Changing a nanobody against a tetratricopeptide repeat protein

The target is a tetratricopeptide repeat protein from Bacteroidota: MNTPPTRLQQLLAFYDADPNDAFTIYALATEYRAQEPEKAWGYYEKLLAEHPDYVGTYYHAGKLLEQFDKKNEAEKVYRTGLVVARKAGQQHAASELMQALNACLGLDYEDD

The starting nanobody, numbered sequentially along its chain: QVQLQESGGGLVQAGGSLRLSCAVSGSWGLVYRMGWYRQAPGKQREFVASITSDGRTGYRDSVKGRFTISRDNAKNTVYLQMNSLKPEDTAVYYCNAQVPSARNPDDFDFYWGQGTQVTVSS

Here is the predicted structure of the unmutated complex.
């Protein structure tokens, strides 16, 4: 029987062979996010610690912290992400992080 | 989209060498990572080696020091140089491409070749 590996199996193999690749770490977090959020958090935490310039992390890490009822930590992640996204010139990411931060703080704003 | 065509498989005695090639047609520049996997009869397909677009390589432990993955951007081709081959390396070898999705930047697509047989006799 000639069964190709699943997406998760392929990513785990890439991670084992190249554990510092930010894209692979991010993709693993994405694979685990819906069904195993604590595993996803482990990968986002690694990205925050080892790849702080990886802009894509901050929105999802903050949302996951809110899901864990850790709003103060989510706020901190969103604020750090805003600084990183602006320094990288990534205006769309900065806008999404600002909207997430405002929602986390209970500030009702019109969407862009 | 990309299409992958493997070549270079065959029969070789233990201790011998083979070089596999994977020619990529279509959007070579969109490929983030190329890889080699292999599958022996009755076993799951397993990772062998990978190379990113910026040249970072990774290997399965059992092939480190014996196999080398490389890429030639002028020919849109990835190679697997296999030295010191062992009977346990016998498998169908598949080329693989990982391409970030244009629809969702947080996602990716995997593409596979049809495979090439490597048989290592004792």
């Amino acid at each position: 029987m000639n069964t190709p590996p699943t997406r998760l199996q392929q990513l785990l193999a890439f991670y084992d062979a190249d554990p510092n690749d930010a894209f692979t770490i991010y993709a693993l977090a994405t694979e685990y996010r819906a069904q195993e959020p604590e595993k996803a958090w482990g990968y986002y935490e690694k990205l925050l610690a080892e790849h702080p310039d990886y802009v894509g992390t901050y929105y999802h890490a903050g949302k996951l912290l809110e899901q864990f009822d850790k709003k103060n930590e989510a706020e901190k992640v969103y604020r750090t992400g805003l600084v990183v996204a602006r320094k990288a010139g990534q205006q769309h990411a900065a806008s999404e992080l600002m909207q997430a931060l405002n929602a986390c703080l209970g500030l009702d704003y019109e969407d862009d | 989209q990309v299409q992958l065509q493997e070549s270079g498989g065959g029969l070789v005695q233990a201790g011998g060498s083979l070089r596999l090639s994977c020619a990529v047609s279509g959007s070579w520049g969109l490929v983030y990572r190329m890889g080699w996997y292999r599958q022996a009869p009755g076993k799951q397909r397993e990772f062998v080696a990978s190379i990113t677009s910026d040249g970072r390589t990774g290997y399965r432990d059992s092939v480190k020091g014996r196999f080398t993955i490389s890429r030639d951007n002028a020919k849109n081709t990835v190679y697997l140089q296999m030295n010191s081959l062992k009977p346990e390396d016998t498998a169908v070898y598949y080329c693989n491409a990982q391409v970030p999705s244009a629809r969702n930047p947080d996602d990716f697509d995997f593409y596979w070749g049809q495979g090439t047989q490597v048989t290592v006799s004792s």

All structures and binding changes here are computed predictions, not laboratory observations.

Mutant 1. Methionine 34 to valine is predicted to enhance affinity. Neither side chain at this CDR1 position keeps in contact with the target. Elsewhere, binder Arg56 settles against target Asp21, while binder Asp106 stops resting on target Tyr26. These shifts don't clearly explain the gain. Val34 joins the parent sequence, the best design so far.

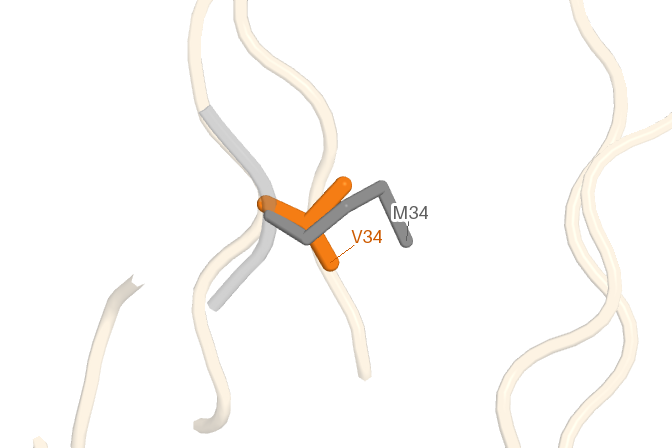
Methionine 34 to valine, with the old side chain gray and the new one orange; target residues, blue in close-ups, are too distant to appear here. Dashes in these pictures mark polar contacts in a single prediction; the description keeps to bonds found in a majority of the models.

Mutant 2. As a variant of the parent sequence, threonine 52 to isoleucine is a weaker predicted binder. This CDR2 threonine has no steady partner, and isoleucine only grazes target Asp21. A greasy group may be a poor neighbor for that charge, and binder Phe110 also loses touch with target Leu11. Thr52 stays.

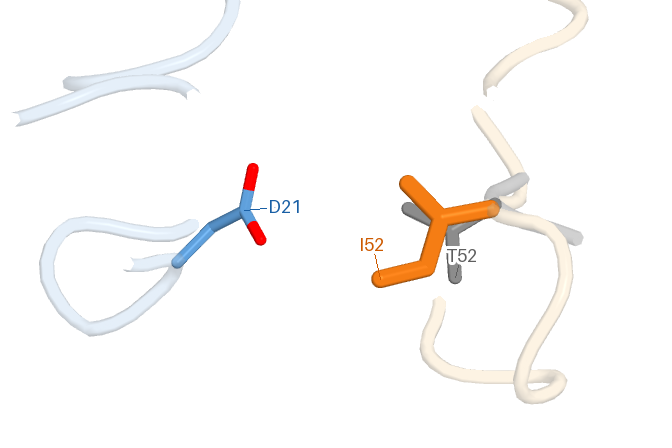
Threonine 52 to isoleucine, with target Asp21.

Mutant 3. For phenylalanine 110 to proline, the prediction is sharply reduced binding. In the parent sequence, this CDR3 ring lies against target Arg7, Gln10, Leu11 and Phe14. The mutant cannot be placed reliably, so its contacts are unknown, but proline removes a broad packing surface and may also distort the loop. Phe110 is kept.

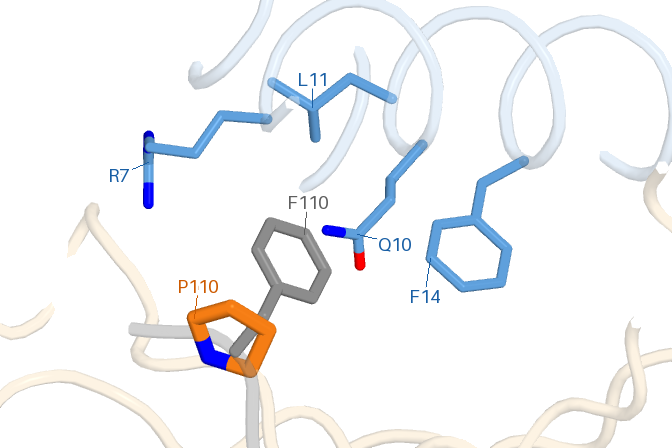
Phenylalanine 110 to proline, with target Arg7, Gln10, Leu11 and Phe14.

Mutant 4. Phenylalanine 108 to glutamate gets a computed call of much worse. The CDR3 phenylalanine nestles among target Arg7, Leu11, Ala27 and Glu31. Glutamate keeps the backbone hydrogen bond to Arg7, adds a salt bridge to it and touches target Phe23, but gives up the original packing. A charge pair apparently cannot replace a ring in this largely nonpolar patch, and the change is dropped.

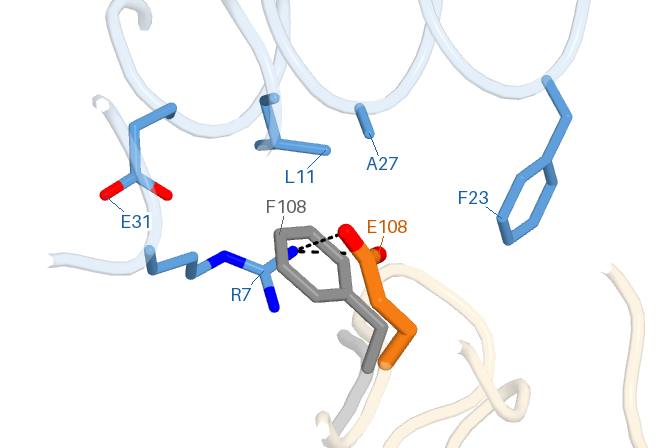
Phenylalanine 108 to glutamate, with target Arg7, Leu11, Phe23, Ala27 and Glu31.

Mutant 5. Proline 100 to alanine: a far worse binder in the prediction. Proline in CDR3 rests on target Phe23, a contact alanine fails to hold. Binder Asp106 also loses its salt bridge to target Arg33, and framework contacts reshuffle around target Asn2. Lost cover for Phe23 is a plausible cause. The parent sequence stands.

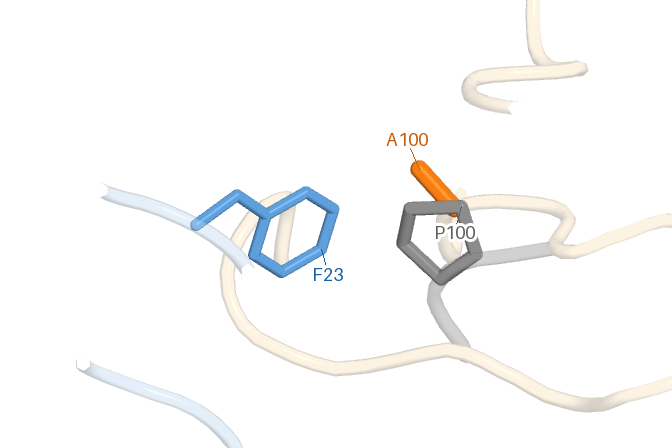
Proline 100 to alanine, with target Phe23.

Mutant 6. Together, tyrosine 32 to leucine, arginine 56 to methionine and asparagine 96 to serine are predicted to lower affinity greatly. In the parent sequence, CDR1 Tyr32 hydrogen-bonds to target Asp21 and leans on target Phe23, CDR2 Arg56 forms salt bridges with target Asp18 and Asp21, and CDR3 Asn96 hydrogen-bonds to target Gln10. No trustworthy bound structure emerges for the mutant. Losing those polar partners probably hurts, though no single change can be blamed. None is kept.

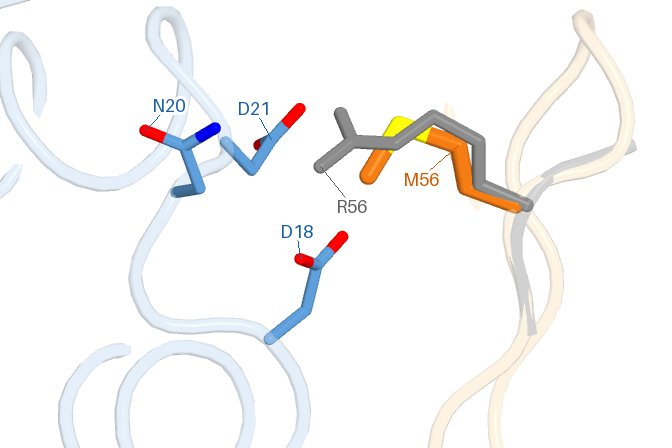
Arginine 56 to methionine, laid onto the parent's pose, with target Asp18, Asn20 and Asp21.

Mutant 7. Compared with the parent sequence, glycine 58 to valine is expected to bind much more weakly. This CDR2 glycine just brushes target Ala17, and the mutant's position on the target is uncertain. There may be no room for a branched side chain, or the backbone may need glycine's flexibility. Gly58 remains.

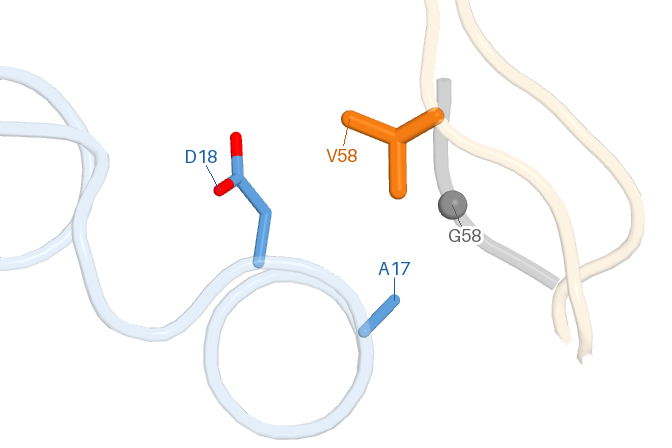
Glycine 58 to valine, with target Ala17 and Asp18.

Mutant 8. For aspartate 54 to threonine, proline 100 to arginine and aspartate 109 to threonine, the prediction is enhanced binding. CDR2 position 54 has no steady contact before or after. In CDR3, Arg100 takes over the packing against target Phe23, and Thr109 gives up a faint touch on target Arg7. Binder Arg56 now reaches target Asn20. Binder Asp106 trades its polar links to target Tyr26 and Arg33 for packing against Tyr26 and a hydrogen bond to target Tyr54. The credit cannot be divided, and all three changes enter the parent sequence.

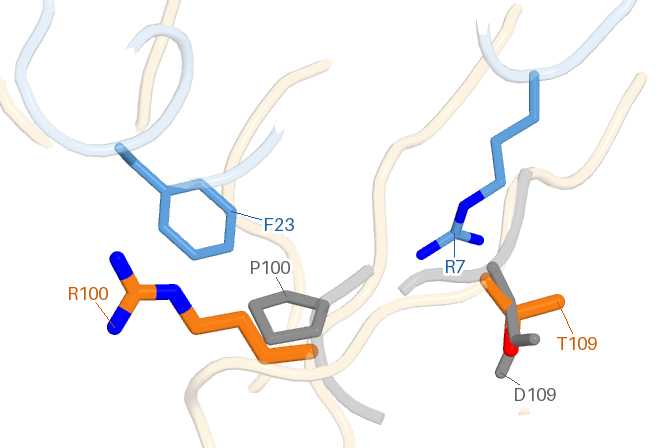
Proline 100 to arginine and aspartate 109 to threonine, with target Arg7 and Phe23.

Mutant 9. Phenylalanine 108 to tryptophan gets a predicted call of worse. The larger ring retains the contacts with target Arg7, Leu11, Phe23 and Ala27 and extends to Thr30 and Glu31. Meanwhile, binder Asp106 switches its hydrogen bond from target Tyr54 back to Tyr26. The extra bulk may nudge the loop out of its preferred fit, so Phe108 stays.

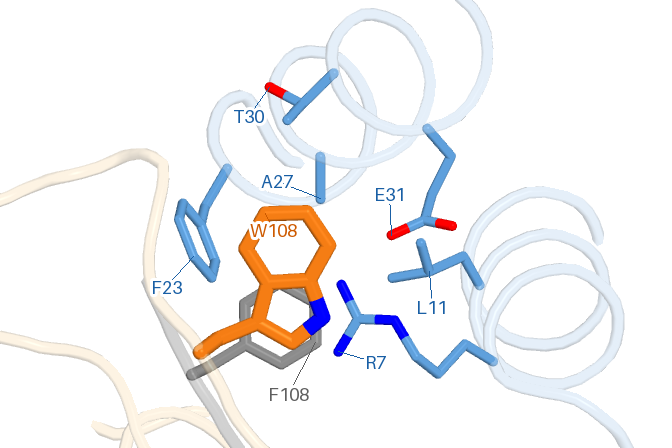
Phenylalanine 108 to tryptophan, with target Arg7, Leu11, Phe23, Ala27, Thr30 and Glu31.

Mutant 10. Phenylalanine 110 to arginine: a worse binder, as modelled. Arginine still lies along target Arg7 and adds a hydrogen bond to the backbone of target Pro5, but loses the ring's packing against target Gln10 and Phe14. That loss, perhaps with repulsion between the neighboring arginines, seems to outweigh the new bond. The change is discarded.

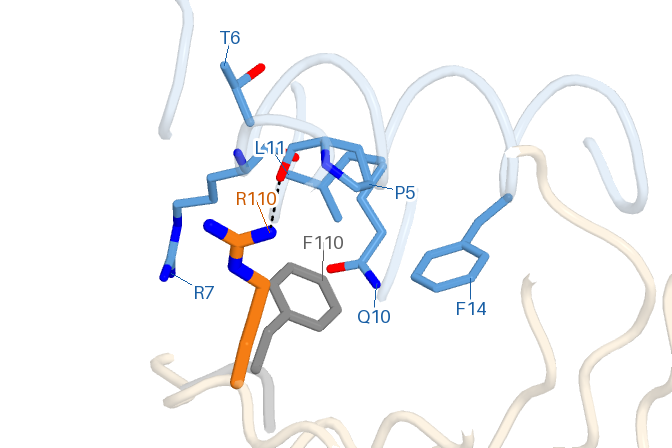
Phenylalanine 110 to arginine, with target Pro5, Thr6, Arg7, Gln10, Leu11 and Phe14.

Mutant 11. Aspartate 106 to tyrosine is predicted to raise affinity. The CDR3 aspartate touches target Tyr26 and hydrogen-bonds to target Tyr54. Tyrosine packs against both and against target Gly56, and its hydrogen bond goes to the Gly56 backbone instead. A ring with a polar tip appears well suited to this aromatic patch. Tyr106 joins the parent sequence.

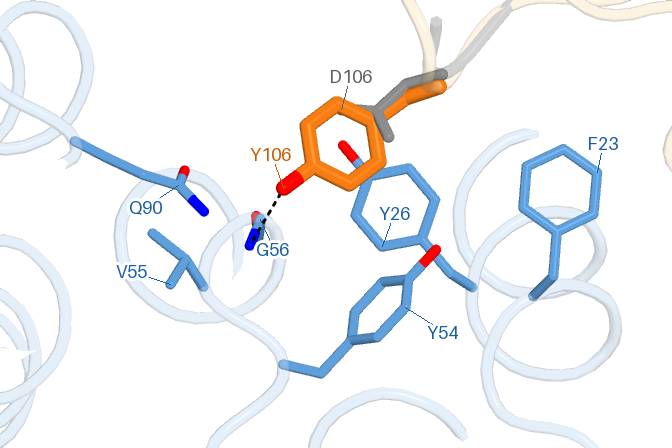
Aspartate 106 to tyrosine, with target residues including Tyr26, Tyr54 and Gly56.

Mutant 12. As a variant of the parent sequence, tyrosine 59 to glycine is expected to bind about equally well. Either residue at this CDR2 position only skims target Ala17, which suggests that the ring adds little to the interface. With no gain, Tyr59 stays.

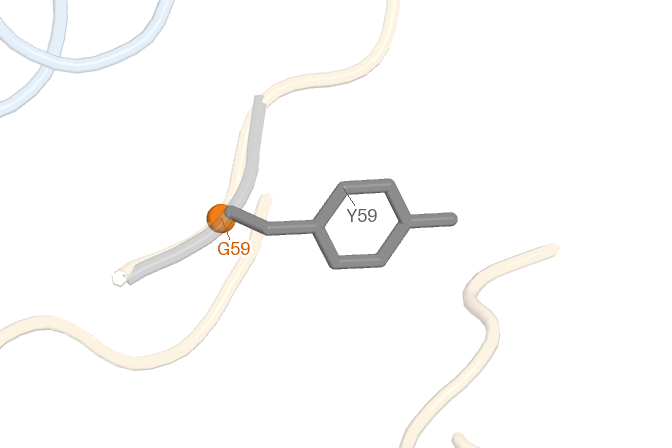
Tyrosine 59 to glycine, with no target residue near enough to draw.

Mutant 13. For glutamine 98 to phenylalanine, valine 99 to isoleucine and arginine 100 to proline, the prediction is greatly reduced binding. Within CDR3, Phe98 keeps glutamine's contact with target Phe23 and adds target Leu11 and Phe14. Position 99 still has no steady partner, and Pro100 still meets Phe23. However, binder Tyr106 loses its packing against target Tyr54 and its bond to the target's Gly56 backbone. The changes may jointly reshape the loop at Tyr106's expense, and none is carried forward.

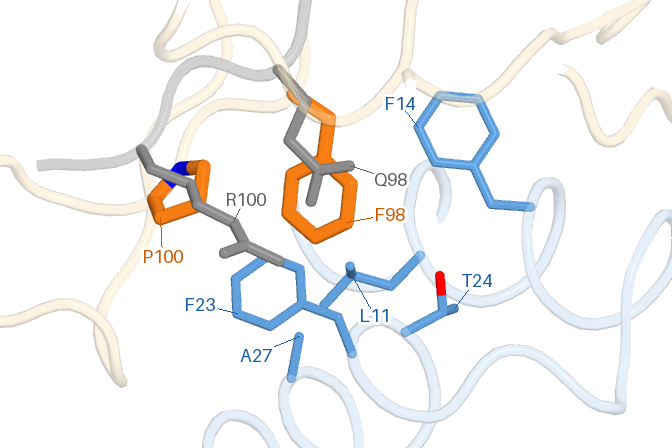
Glutamine 98 to phenylalanine and arginine 100 to proline, with target residues including Leu11, Phe14 and Phe23.

Mutant 14. Arginine 100 to leucine gets a computed call of little difference. Both side chains lie against target Phe23. Taken with the alanine result, this suggests that having enough hydrocarbon to reach the ring matters more than charge. The parent sequence keeps Arg100.

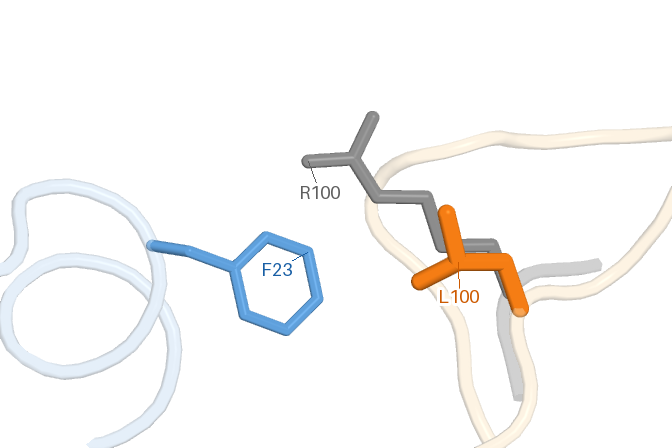
Arginine 100 to leucine, with target Phe23.

Mutant 15. Phenylalanine 108 to valine: a much worse predicted binder. The backbone hydrogen bond to target Arg7 survives, but the packing against target Arg7, Leu11, Phe23 and Ala27 disappears. Binder Tyr106 also loses its bond to target Gly56. Valine is hydrophobic but probably too short to fill the space, and it is not kept.

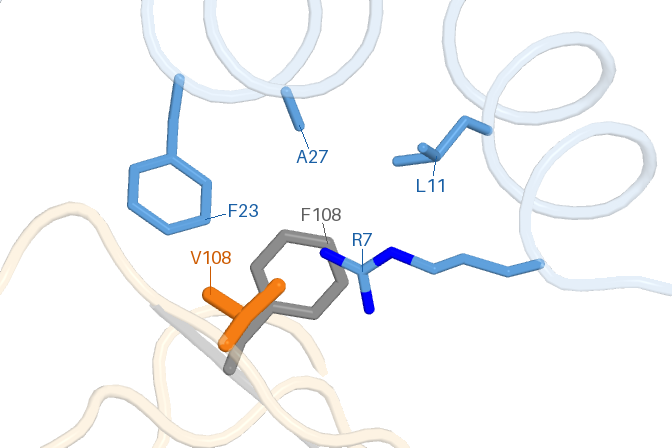
Phenylalanine 108 to valine, with target Arg7, Leu11, Phe23 and Ala27.

Mutant 16. Tyrosine 106 to serine is predicted to lower affinity. Serine still touches target Tyr26 but loses target Tyr54 and Gly56, including the backbone hydrogen bond. A hydroxyl seems insufficient without the ring's reach and surface. Tyr106 remains.

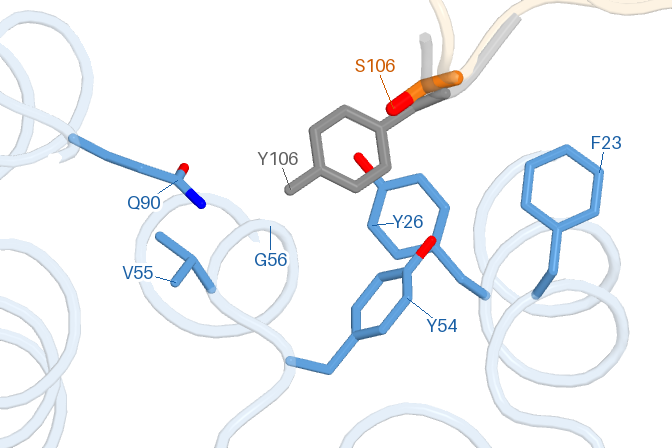
Tyrosine 106 to serine, with target residues including Tyr26, Tyr54 and Gly56.

Mutant 17. Compared with the parent sequence, arginine 56 to histidine is a weaker predicted binder. Arginine forms a salt bridge with target Asp18 and lies against target Asn20 and Asp21, whereas the shorter, mostly neutral histidine hardly reaches Asp18. Binder Arg33 picks up a salt bridge to that aspartate, apparently without making up the loss. Arg56 stays.

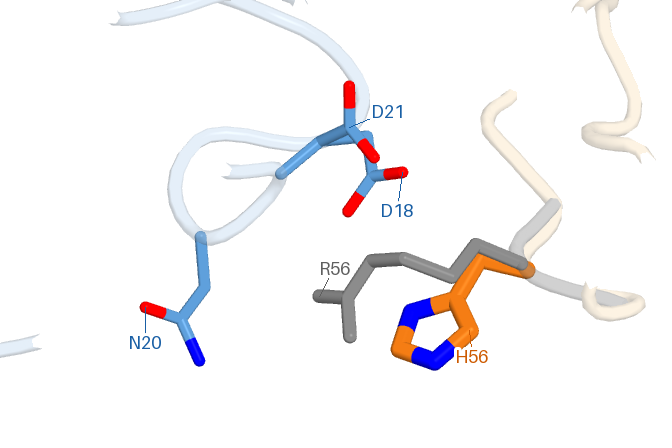
Arginine 56 to histidine, with target Asp18, Asn20 and Asp21.

The best design overall is mutant 11, which differs from the start by carrying Val34, Thr54, Arg100, Tyr106 and Thr109. It is predicted to bind far better than the starting nanobody, and its interface is modelled with confidence.

Its sequence: QVQLQESGGGLVQAGGSLRLSCAVSGSWGLVYRVGWYRQAPGKQREFVASITSTGRTGYRDSVKGRFTISRDNAKNTVYLQMNSLKPEDTAVYYCNAQVRSARNPYDFTFYWGQGTQVTVSS

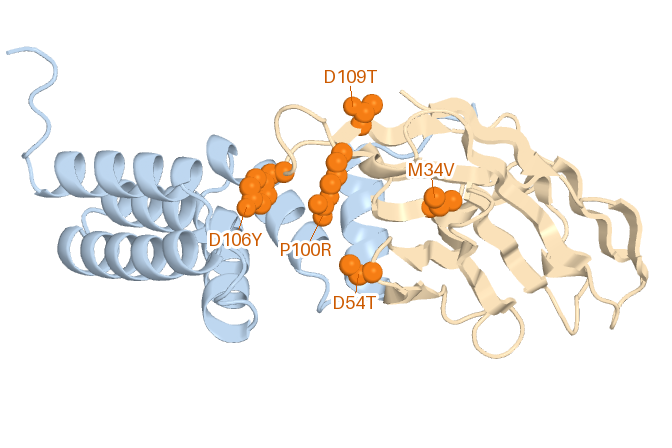
The final complex, with the target pale blue, the binder pale orange and the side chains that differ from the start as orange spheres.

So what does this target want? The predictions favor aromatic side chains in CDR3: Phe108 against target Arg7, Leu11, Phe23 and Ala27, Phe110 against target Arg7, Gln10 and Phe14, and Tyr106 reaching across target Tyr26 and Tyr54 to the Gly56 backbone. Binder position 100 seems to need a side chain that reaches target Phe23, with arginine and leucine serving about equally.

At the target's acidic loop around Asp18 and Asp21, the predictions favor arginine at binder position 56. Binder Tyr32 and Arg33 also engage that loop, binder Asn96 bonds to target Gln10, and the framework covers target Pro5 and Phe14, though none of these supporting contacts is tested alone.

The predictions argue against trading either CDR3 phenylalanine for a charge, making binder position 108 smaller or larger, and introducing proline at 110, valine at 58 or isoleucine at 52. They also suggest that extra contacts are a poor bargain when they disturb those the loop already makes.